The surface this nanobody covers is a stretch of strands, loops and short helical segments on a transthyretin-like family protein from Mesorhabditis belari. All structures and binding effects described here are computed, and none has been measured.

The target sequence is: MRIQFFIVAFLLAVQPVTTSNQAIRIAGKLLCSGKSITGRVHLKSGSNFLTRGTLKDVRTEPDGRFELSWSSRWFNWPVAEPKLSIYTDCVVKECRRESKFPLSESNFTSGTEAQLIDLGDIEIRALRWVRYCNYEKGDLT

The starting nanobody is: QVQLQESGGGLVQPGGSLRLSCAASGSDISKYVLGWYRQPPGKQREWVATISPGGSAYYADSVKGRFAISRDNAKNTVYLQMNDLKPEDTAVYYCNALLQLQTSWGQGTQVTVSS

Predicted complex (target, then binder):
């Protein structure tokens, strides 16, 4: 008479992700009312002012073009709350205007190289923005 | 991911008008920054116009006063009204949509301004 019971156990294999870097590469050109403008572009992590950090900081070329490339040096957990911040003095001459772009894990690739995310010409006045007037941070652009 | 399809291009005489349409599918465009770009024969693609989610419009100097960008979020469509067309406006016109660093491009529509 029959027959062993087969027990099917689902083993969730948690595979350590131990050696892959994360990388991102972004390019664009800044415009203010259709004319090129200079600025700064930051790749940031975190949201709390005590814990947030700038992973990469680039200045635009004189013609408003920029390219930001970053990769982690170590395998780490995904970058916490990544965002791209664009700083210009468009519209408000004496105050820096910040436009924030939340990023997702899909904007990063595994490894040390990333496909270019080309944003094209970016009209700053068309972006959602936060006015930012802070001369004490010492960042002129 | 939003997909974009341009229409309304064609052959027109100098001083004429055309209206380009760009129909979006796969996502609601209401949060997108939308734009029109063009690539003249043998030249690099250049910016033409941009419209914010709030409806503010911005133009390249070469088209200011002749072109008007608009959006109809209910129809999921962006338009470019082109008036007083000139031979230098001859190009392939591309629609563009930007949200959170994701860019999408249409396939392009040919505009030819010739006698």
């Amino acid at each position: 008479m029959r027959i062993q019971f087969f027990i099917v156990a689902f083993l969730l294999a948690v595979q350590p992700v131990t050696t892959s870097n994360q990388a991102i590469r972004i390019a664009g050109k800044l415009l203010c009312s259709g004319k090129s403008i200079t600025g700064r572009v930051h790749l940031k992590s975190g949201s709390n002012f005590l814990t947030r950090g700038t992973l990469k900081d680039v200045r635009t070329e004189p013609d408003g073009r920029f390219e930001l490339s970053w990769s982690s040096r170590w395998f780490n957990w995904p970058v916490a709350e990544p965002k791209l911040s664009i700083y210009t003095d468009c519209v408000v001459k004496e105050c820096r205007r910040e436009s924030k772009f939340p990023l997702s894990e899909s904007n990063f690739t595994s490894g040390t190289e990333a496909q270019l995310i080309d944003l094209g010409d970016i009209e700053i006045r068309a972006l959602r923005w936060v006015r930012y007037c802070n001369y004490e941070k010492g960042d002129l652009t | 991911q939003v997909q974009l399809q341009e229409s309304g291009g064609g052959l027109v005489q100098p001083g004429g008008s055309l209206r380009l349409s760009c129909a979006a599918s796969g996502s609601d465009i209401s949060k997108y920054v939308l734009g029109w770009y063009r690539q003249p024969p043998g030249k690099q693609r250049e910016w033409v116009a941009t419209i914010s989610p709030g409806g503010s419009a911005y133009y390249a100097d070469s088209v200011k006063g002749r072109f008007a960008i608009s959006r109809d979020n209910a129809k999921n469509t962006v338009y470019l009204q082109m008036n007083d067309l000139k031979p230098e406006d001859t190009a392939v016109y591309y629609c563009n949509a930007l949200l959170q660093l994701q860019t999408s491009w249409g396939q392009g529509t040919q505009v030819t301004v010739s006698s």

Numbering runs sequentially along each chain, without an antibody numbering scheme. Every change is in the binder, and the starting design, which the model cannot place reliably on the target, serves as the current lead.

The first candidate is Y58R, in CDR2, where the tyrosine has no partners we can assign. With this change, the complex is predicted to form less readily. The pose stays uncertain, so contacts offer no explanation, and Y58 stays.

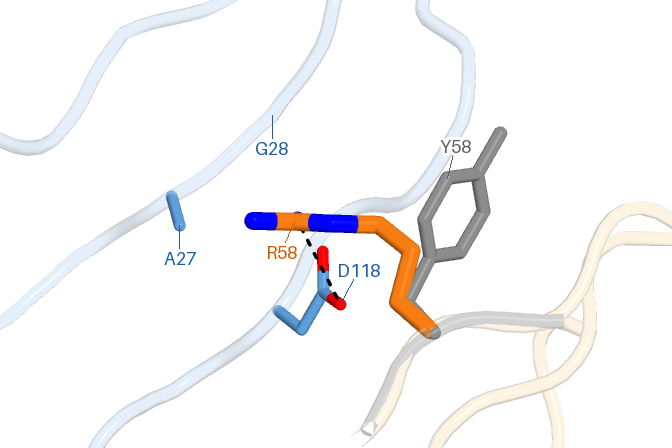
Y58R near target A27, G28 and D118, with the old binder overlaid on the new pose, the old side chain gray, the new one orange and target residues blue. Throughout, dashed lines are the polar contacts of just the one model drawn; the description keeps to bonds found in a majority of the models.

Q100S+L101I alters neighboring CDR3 residues, likewise without assignable partners. The pair strengthens predicted binding and becomes the current lead. S100 makes no lasting contact and I101 only grazes target N107, which hardly explains the gain or tells us which change matters.

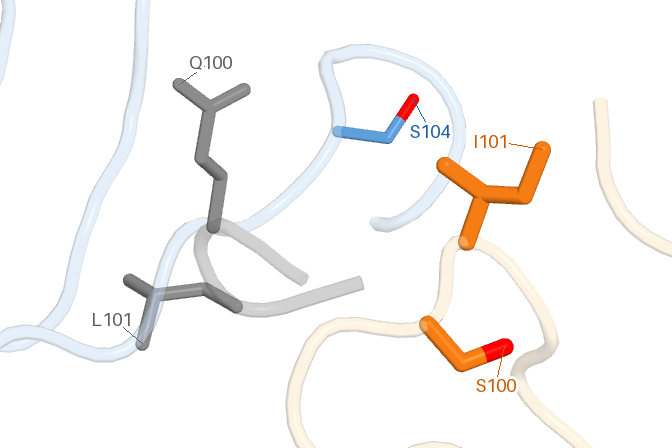
Q100S+L101I near target S104, with the old binder overlaid on the new pose.

Next comes Y58E+L98Y. In the current lead, Y58 lies against target E123, R125 and A126 and hydrogen-bonds to the R125 backbone, while L98 in CDR3 meets target F101. Taken together, the changes appear to disfavor binding strongly in the model, and the pose becomes unreliable. Glutamate gives up a ring and brings negative charge near target E123, though the bulkier Y98 could also be responsible.

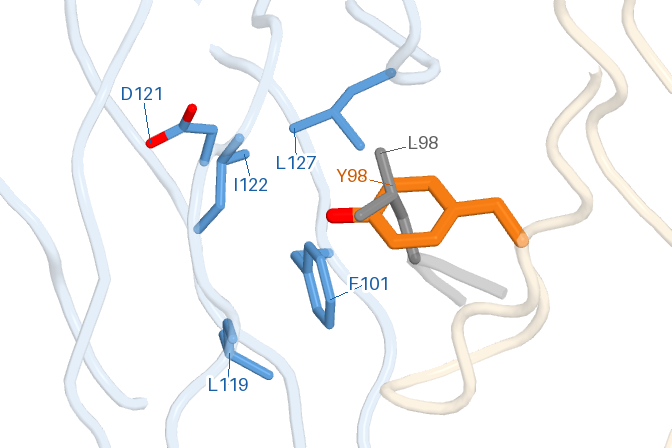
L98Y among target F101, L119, D121, I122 and L127.

T103V changes a CDR3 threonine that just brushes target I117. The complex is now expected to form more readily, so the valine is kept. It only skims target D118, but binder T50 gains contact with target E123, and S100 hydrogen-bonds to the backbone of target P102. Exchanging a hydroxyl for a methyl may let the loop settle better.

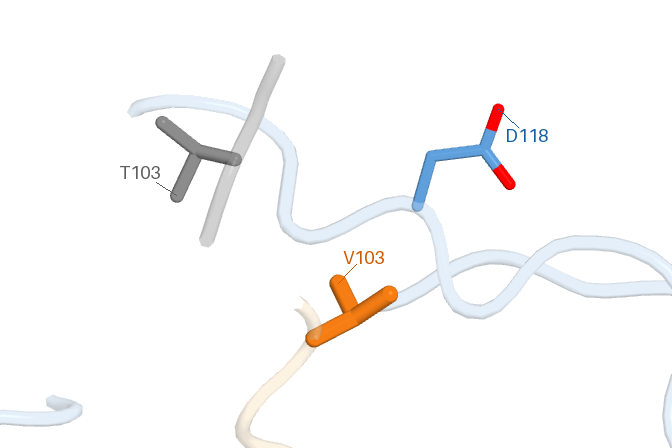
T103V beside target D118, with the old binder overlaid on the new pose.

Y58W+S100Y replaces the tyrosine on target E123, R125 and A126, along with the serine bonded to the P102 backbone. These changes greatly strengthen predicted binding and give us a new current lead. W58 loses the hydrogen bond to R125 but keeps the tyrosine's neighbors and adds target S33, while Y100 rests against target F101 and P102. In the framework, Y37 reaches target G120, D61 forms a salt bridge with target K35, and W105 hydrogen-bonds to the target's D118 backbone. Broader rings plausibly bury more surface and seat the whole binder, though their contributions cannot be separated.

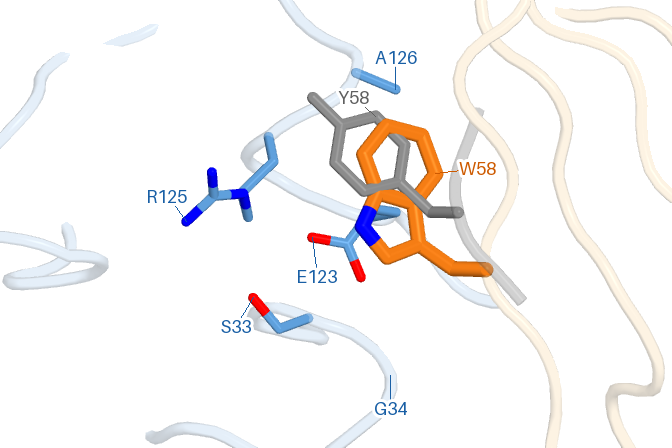
Y58W with target S33, G34, E123, R125 and A126.

I101L tests the isoleucine nestled among target I26, L103 and L119. Taken on its own, it appears to disfavor predicted binding sharply. Leucine still reaches L103 and L119, but trades I26 for target L84 and F101. Since the side chains are isomers, this hydrophobic site probably selects for shape, and I101 stays.

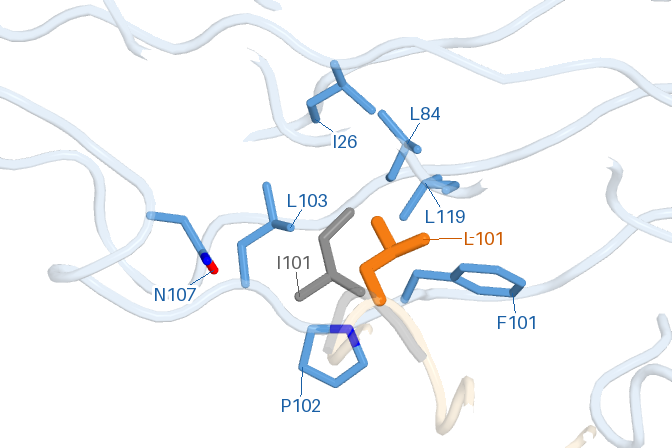
I101L among target I26, L84, F101, L103 and L119.

V33W enlarges a CDR1 valine that touches target A126. With tryptophan here, the complex is predicted to form much less readily. No dependable pose remains, perhaps because there is too little room for an indole against that helical segment.

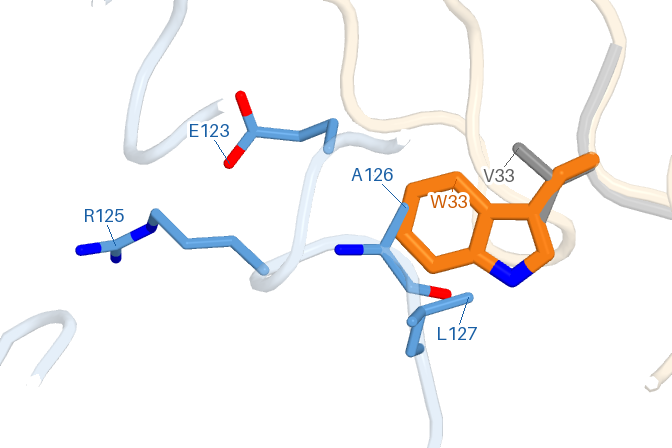
V33W near target E123, R125, A126 and L127, with the variant overlaid on the earlier pose.

W58S+V103K replaces the tryptophan spanning target S33, E123, R125 and A126, and the valine that now sits against target D118 and L119. The pair severely weakens computed binding and leaves the binder's placement uncertain. Serine offers little surface, and lysine, although it might pair with D118, puts a charge beside hydrophobic L119. Either could be costly.

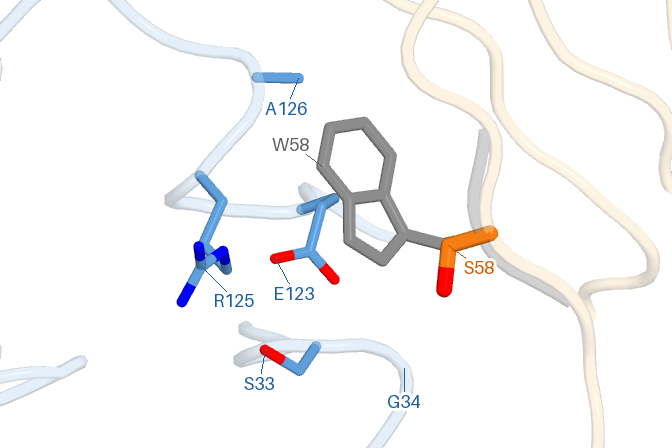
W58S near target S33, E123, R125 and A126, with the variant overlaid on the earlier pose.

Y100L+I101V alters the ring on target F101 and P102 and the isoleucine against target I26, L103 and L119. Together they appear strongly unfavorable for predicted binding, and the model cannot settle on a pose. Both replacements are hydrophobic, so greasiness alone seems insufficient for this part of CDR3.

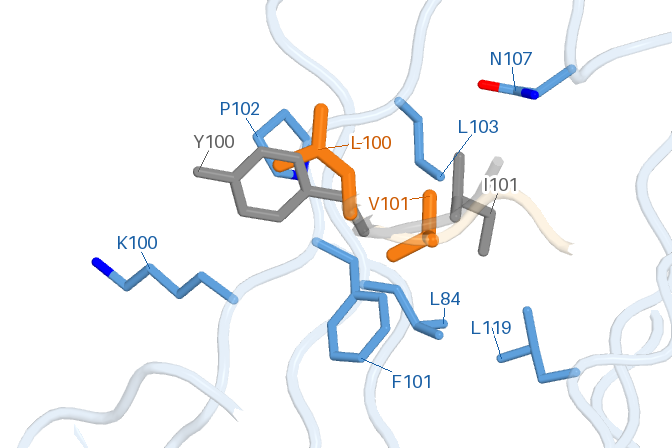
Y100L+I101V near target F101, P102, L103 and L119, with the variant overlaid on the earlier pose.

W58Y+I101V restores the original residue over target E123, R125 and A126, and shortens the side chain that reaches target I26. The complex is expected to form far less readily. Y58 regains its hydrogen bond to the R125 backbone but misses S33, and V101 meets target F101, L103 and L119 but misses I26. Binder Y37 also loses target G120, while R45 loses its salt bridge to target D118 and W105 its hydrogen bond to that residue's backbone. Modest trimming at these sites seems to loosen the framework's hold as well.

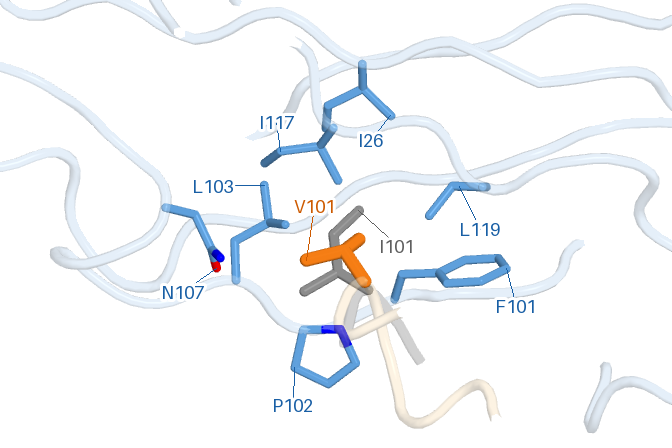
I101V among target I26, F101, L103, I117 and L119.

W58K+V103Y again changes the tryptophan across target S33, E123, R125 and A126 and the valine by target D118 and L119. This combination markedly weakens predicted binding, with no reliable pose to inspect. Lysine might suit E123, but it also approaches positive R125 and lacks a flat face, while tyrosine may be too large at 103.

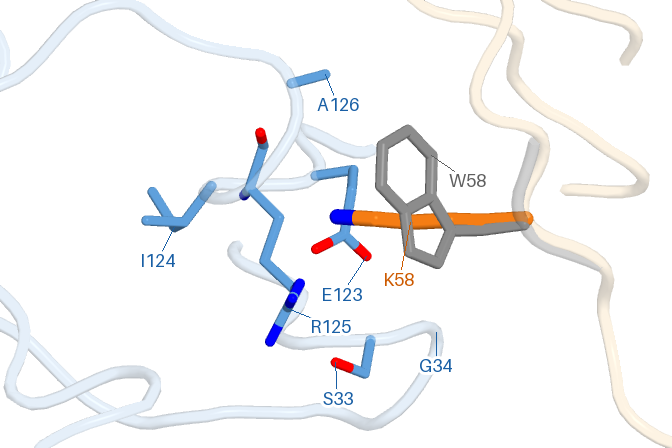
W58K near target S33, E123, R125 and A126, with the variant overlaid on the earlier pose.

Y100G+I101V returns to the CDR3 residues covering target F101 and P102 and the adjoining I26, L103 and L119. Taken as a pair, they appear to disfavor binding heavily in the model, and the pose is again uncertain. Glycine removes the ring and probably loosens the loop, but the accompanying valine prevents us from blaming it alone.

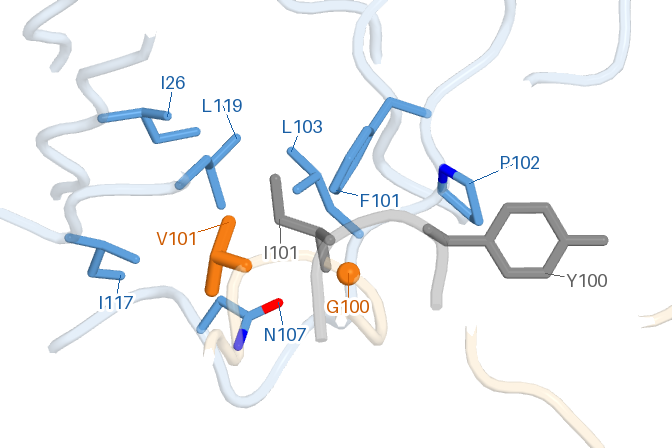
Y100G+I101V near target I26, F101, P102, L103 and L119.

Q102N shortens a CDR3 glutamine that has no persistent target partner. The complex is predicted to form more readily, and this becomes the current lead. Asparagine has no persistent partner either, so its contacts do not explain the gain; an effect on loop conformation is one possibility.

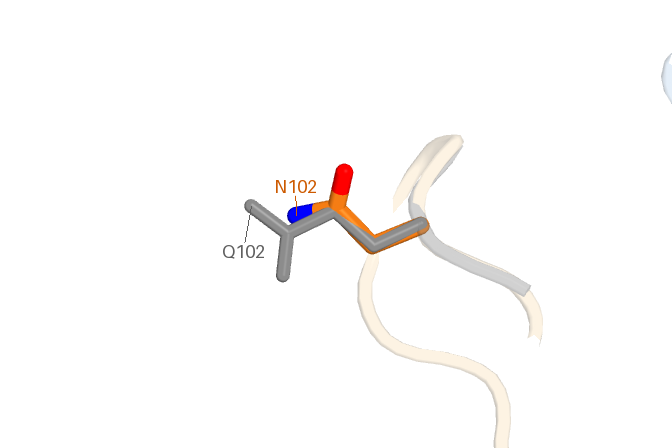
Q102N, with no target residue close enough to be drawn.

S52K+I101M changes a CDR2 serine against target A126 and the isoleucine, which now touches target I117 as well as I26, L103 and L119. The pair greatly weakens modelled binding, and the binder can no longer be placed with confidence. Lysine may crowd A126, or flexible methionine may fill the hydrophobic site less well than isoleucine.

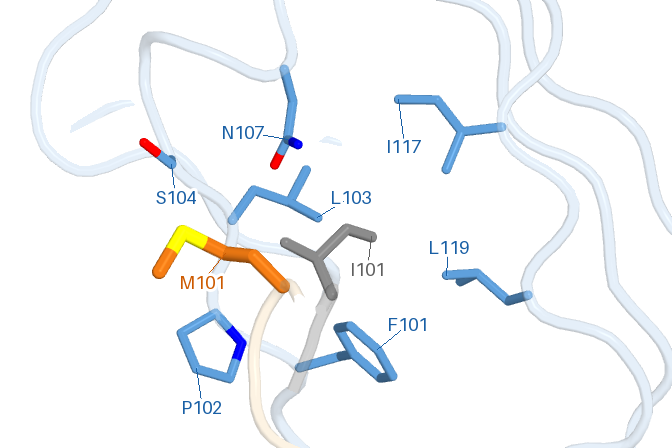
I101M near target F101, L103, I117 and L119.

W58V+V103K substitutes the tryptophan over target S33, E123, R125 and A126 and the valine against target D118 and L119. Jointly, they appear highly unfavorable for predicted binding and yield no trustworthy pose. Valine is probably too small to span the patch at 58, although K103 could account for the loss, as it could alongside serine.

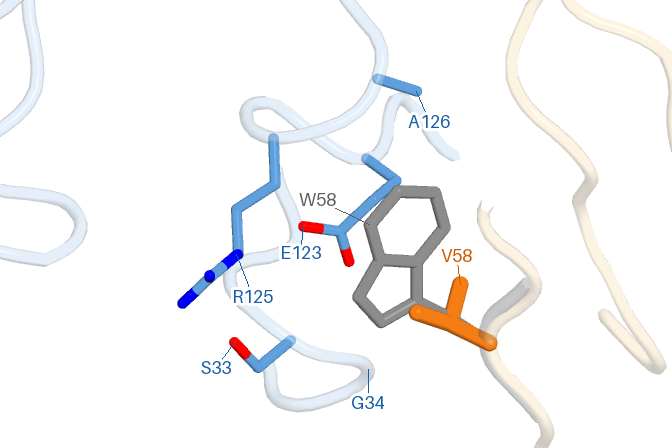
W58V near target S33, E123, R125 and A126, with the variant overlaid on the earlier pose.

V33F revisits the CDR1 contact with target A126. With phenylalanine, the complex is expected to form much less readily, and the pose is poorly defined. Both rings tried here fare badly as single changes, which suggests a tight space.

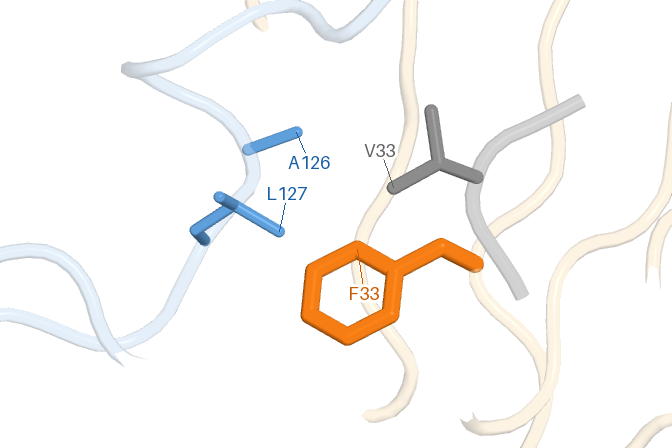
V33F beside target A126 and L127.

L98Y+I101W replaces a leucine that now only grazes target L119 and the isoleucine among target I26, L103, I117 and L119. These changes drastically weaken predicted binding, leaving no credible placement. Added bulk may hold CDR3 away from the target, but neither change is tested alone.

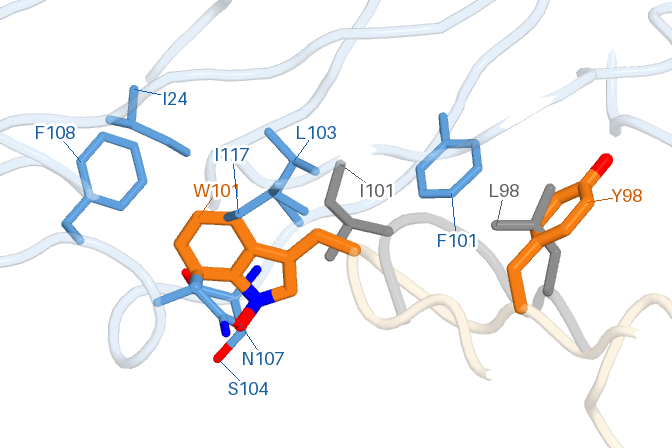
L98Y+I101W near target F101, L103, N107, F108 and I117.

The best design overall carries Y58W+Q100Y+L101I+Q102N+T103V. It has a confidently modelled interface and is predicted to bind far better than the start.

Its sequence is: QVQLQESGGGLVQPGGSLRLSCAASGSDISKYVLGWYRQPPGKQREWVATISPGGSAWYADSVKGRFAISRDNAKNTVYLQMNDLKPEDTAVYYCNALLYINVSWGQGTQVTVSS

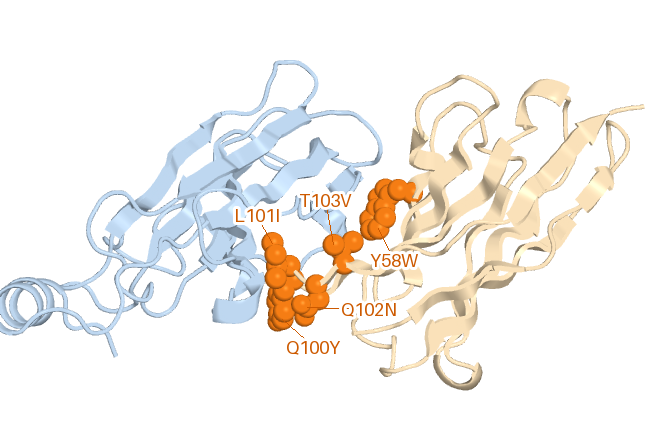
The final complex, with the target pale blue, the binder pale orange and side chains that differ from the start as orange spheres.

For this target, the predictions favor isoleucine at binder position 101, fitted among target I26, L103, I117 and L119, where even leucine is costly. They favor broad aromatic faces, with W58 across target S33, E123, R125 and A126 and Y100 over target F101 and P102, although the evidence for these comes mostly from paired changes. Compact side chains suit the spaces nearby: V33 and S52 at target A126, T50 at target E123, and V103 at target D118 and L119. Asparagine is preferred to glutamine at 102 without a steady contact.

The binder's framework carries much of the remaining modelled interface. Y37 and W105 cover target G120 and hydrogen-bond to the backbones of D121 and D118, respectively, and W47 lies against target L31, G34 and D121. R45 pairs with target D118 and D61 with target K35, though binder K64 puts a like charge near that lysine. The predictions argue against rings at 33 and against reshaping 101. Less certainly, since these changes mostly came in pairs, they also disfavor small or charged residues at 58, loss of the ring at 100, and larger side chains at 52, 98 or 103.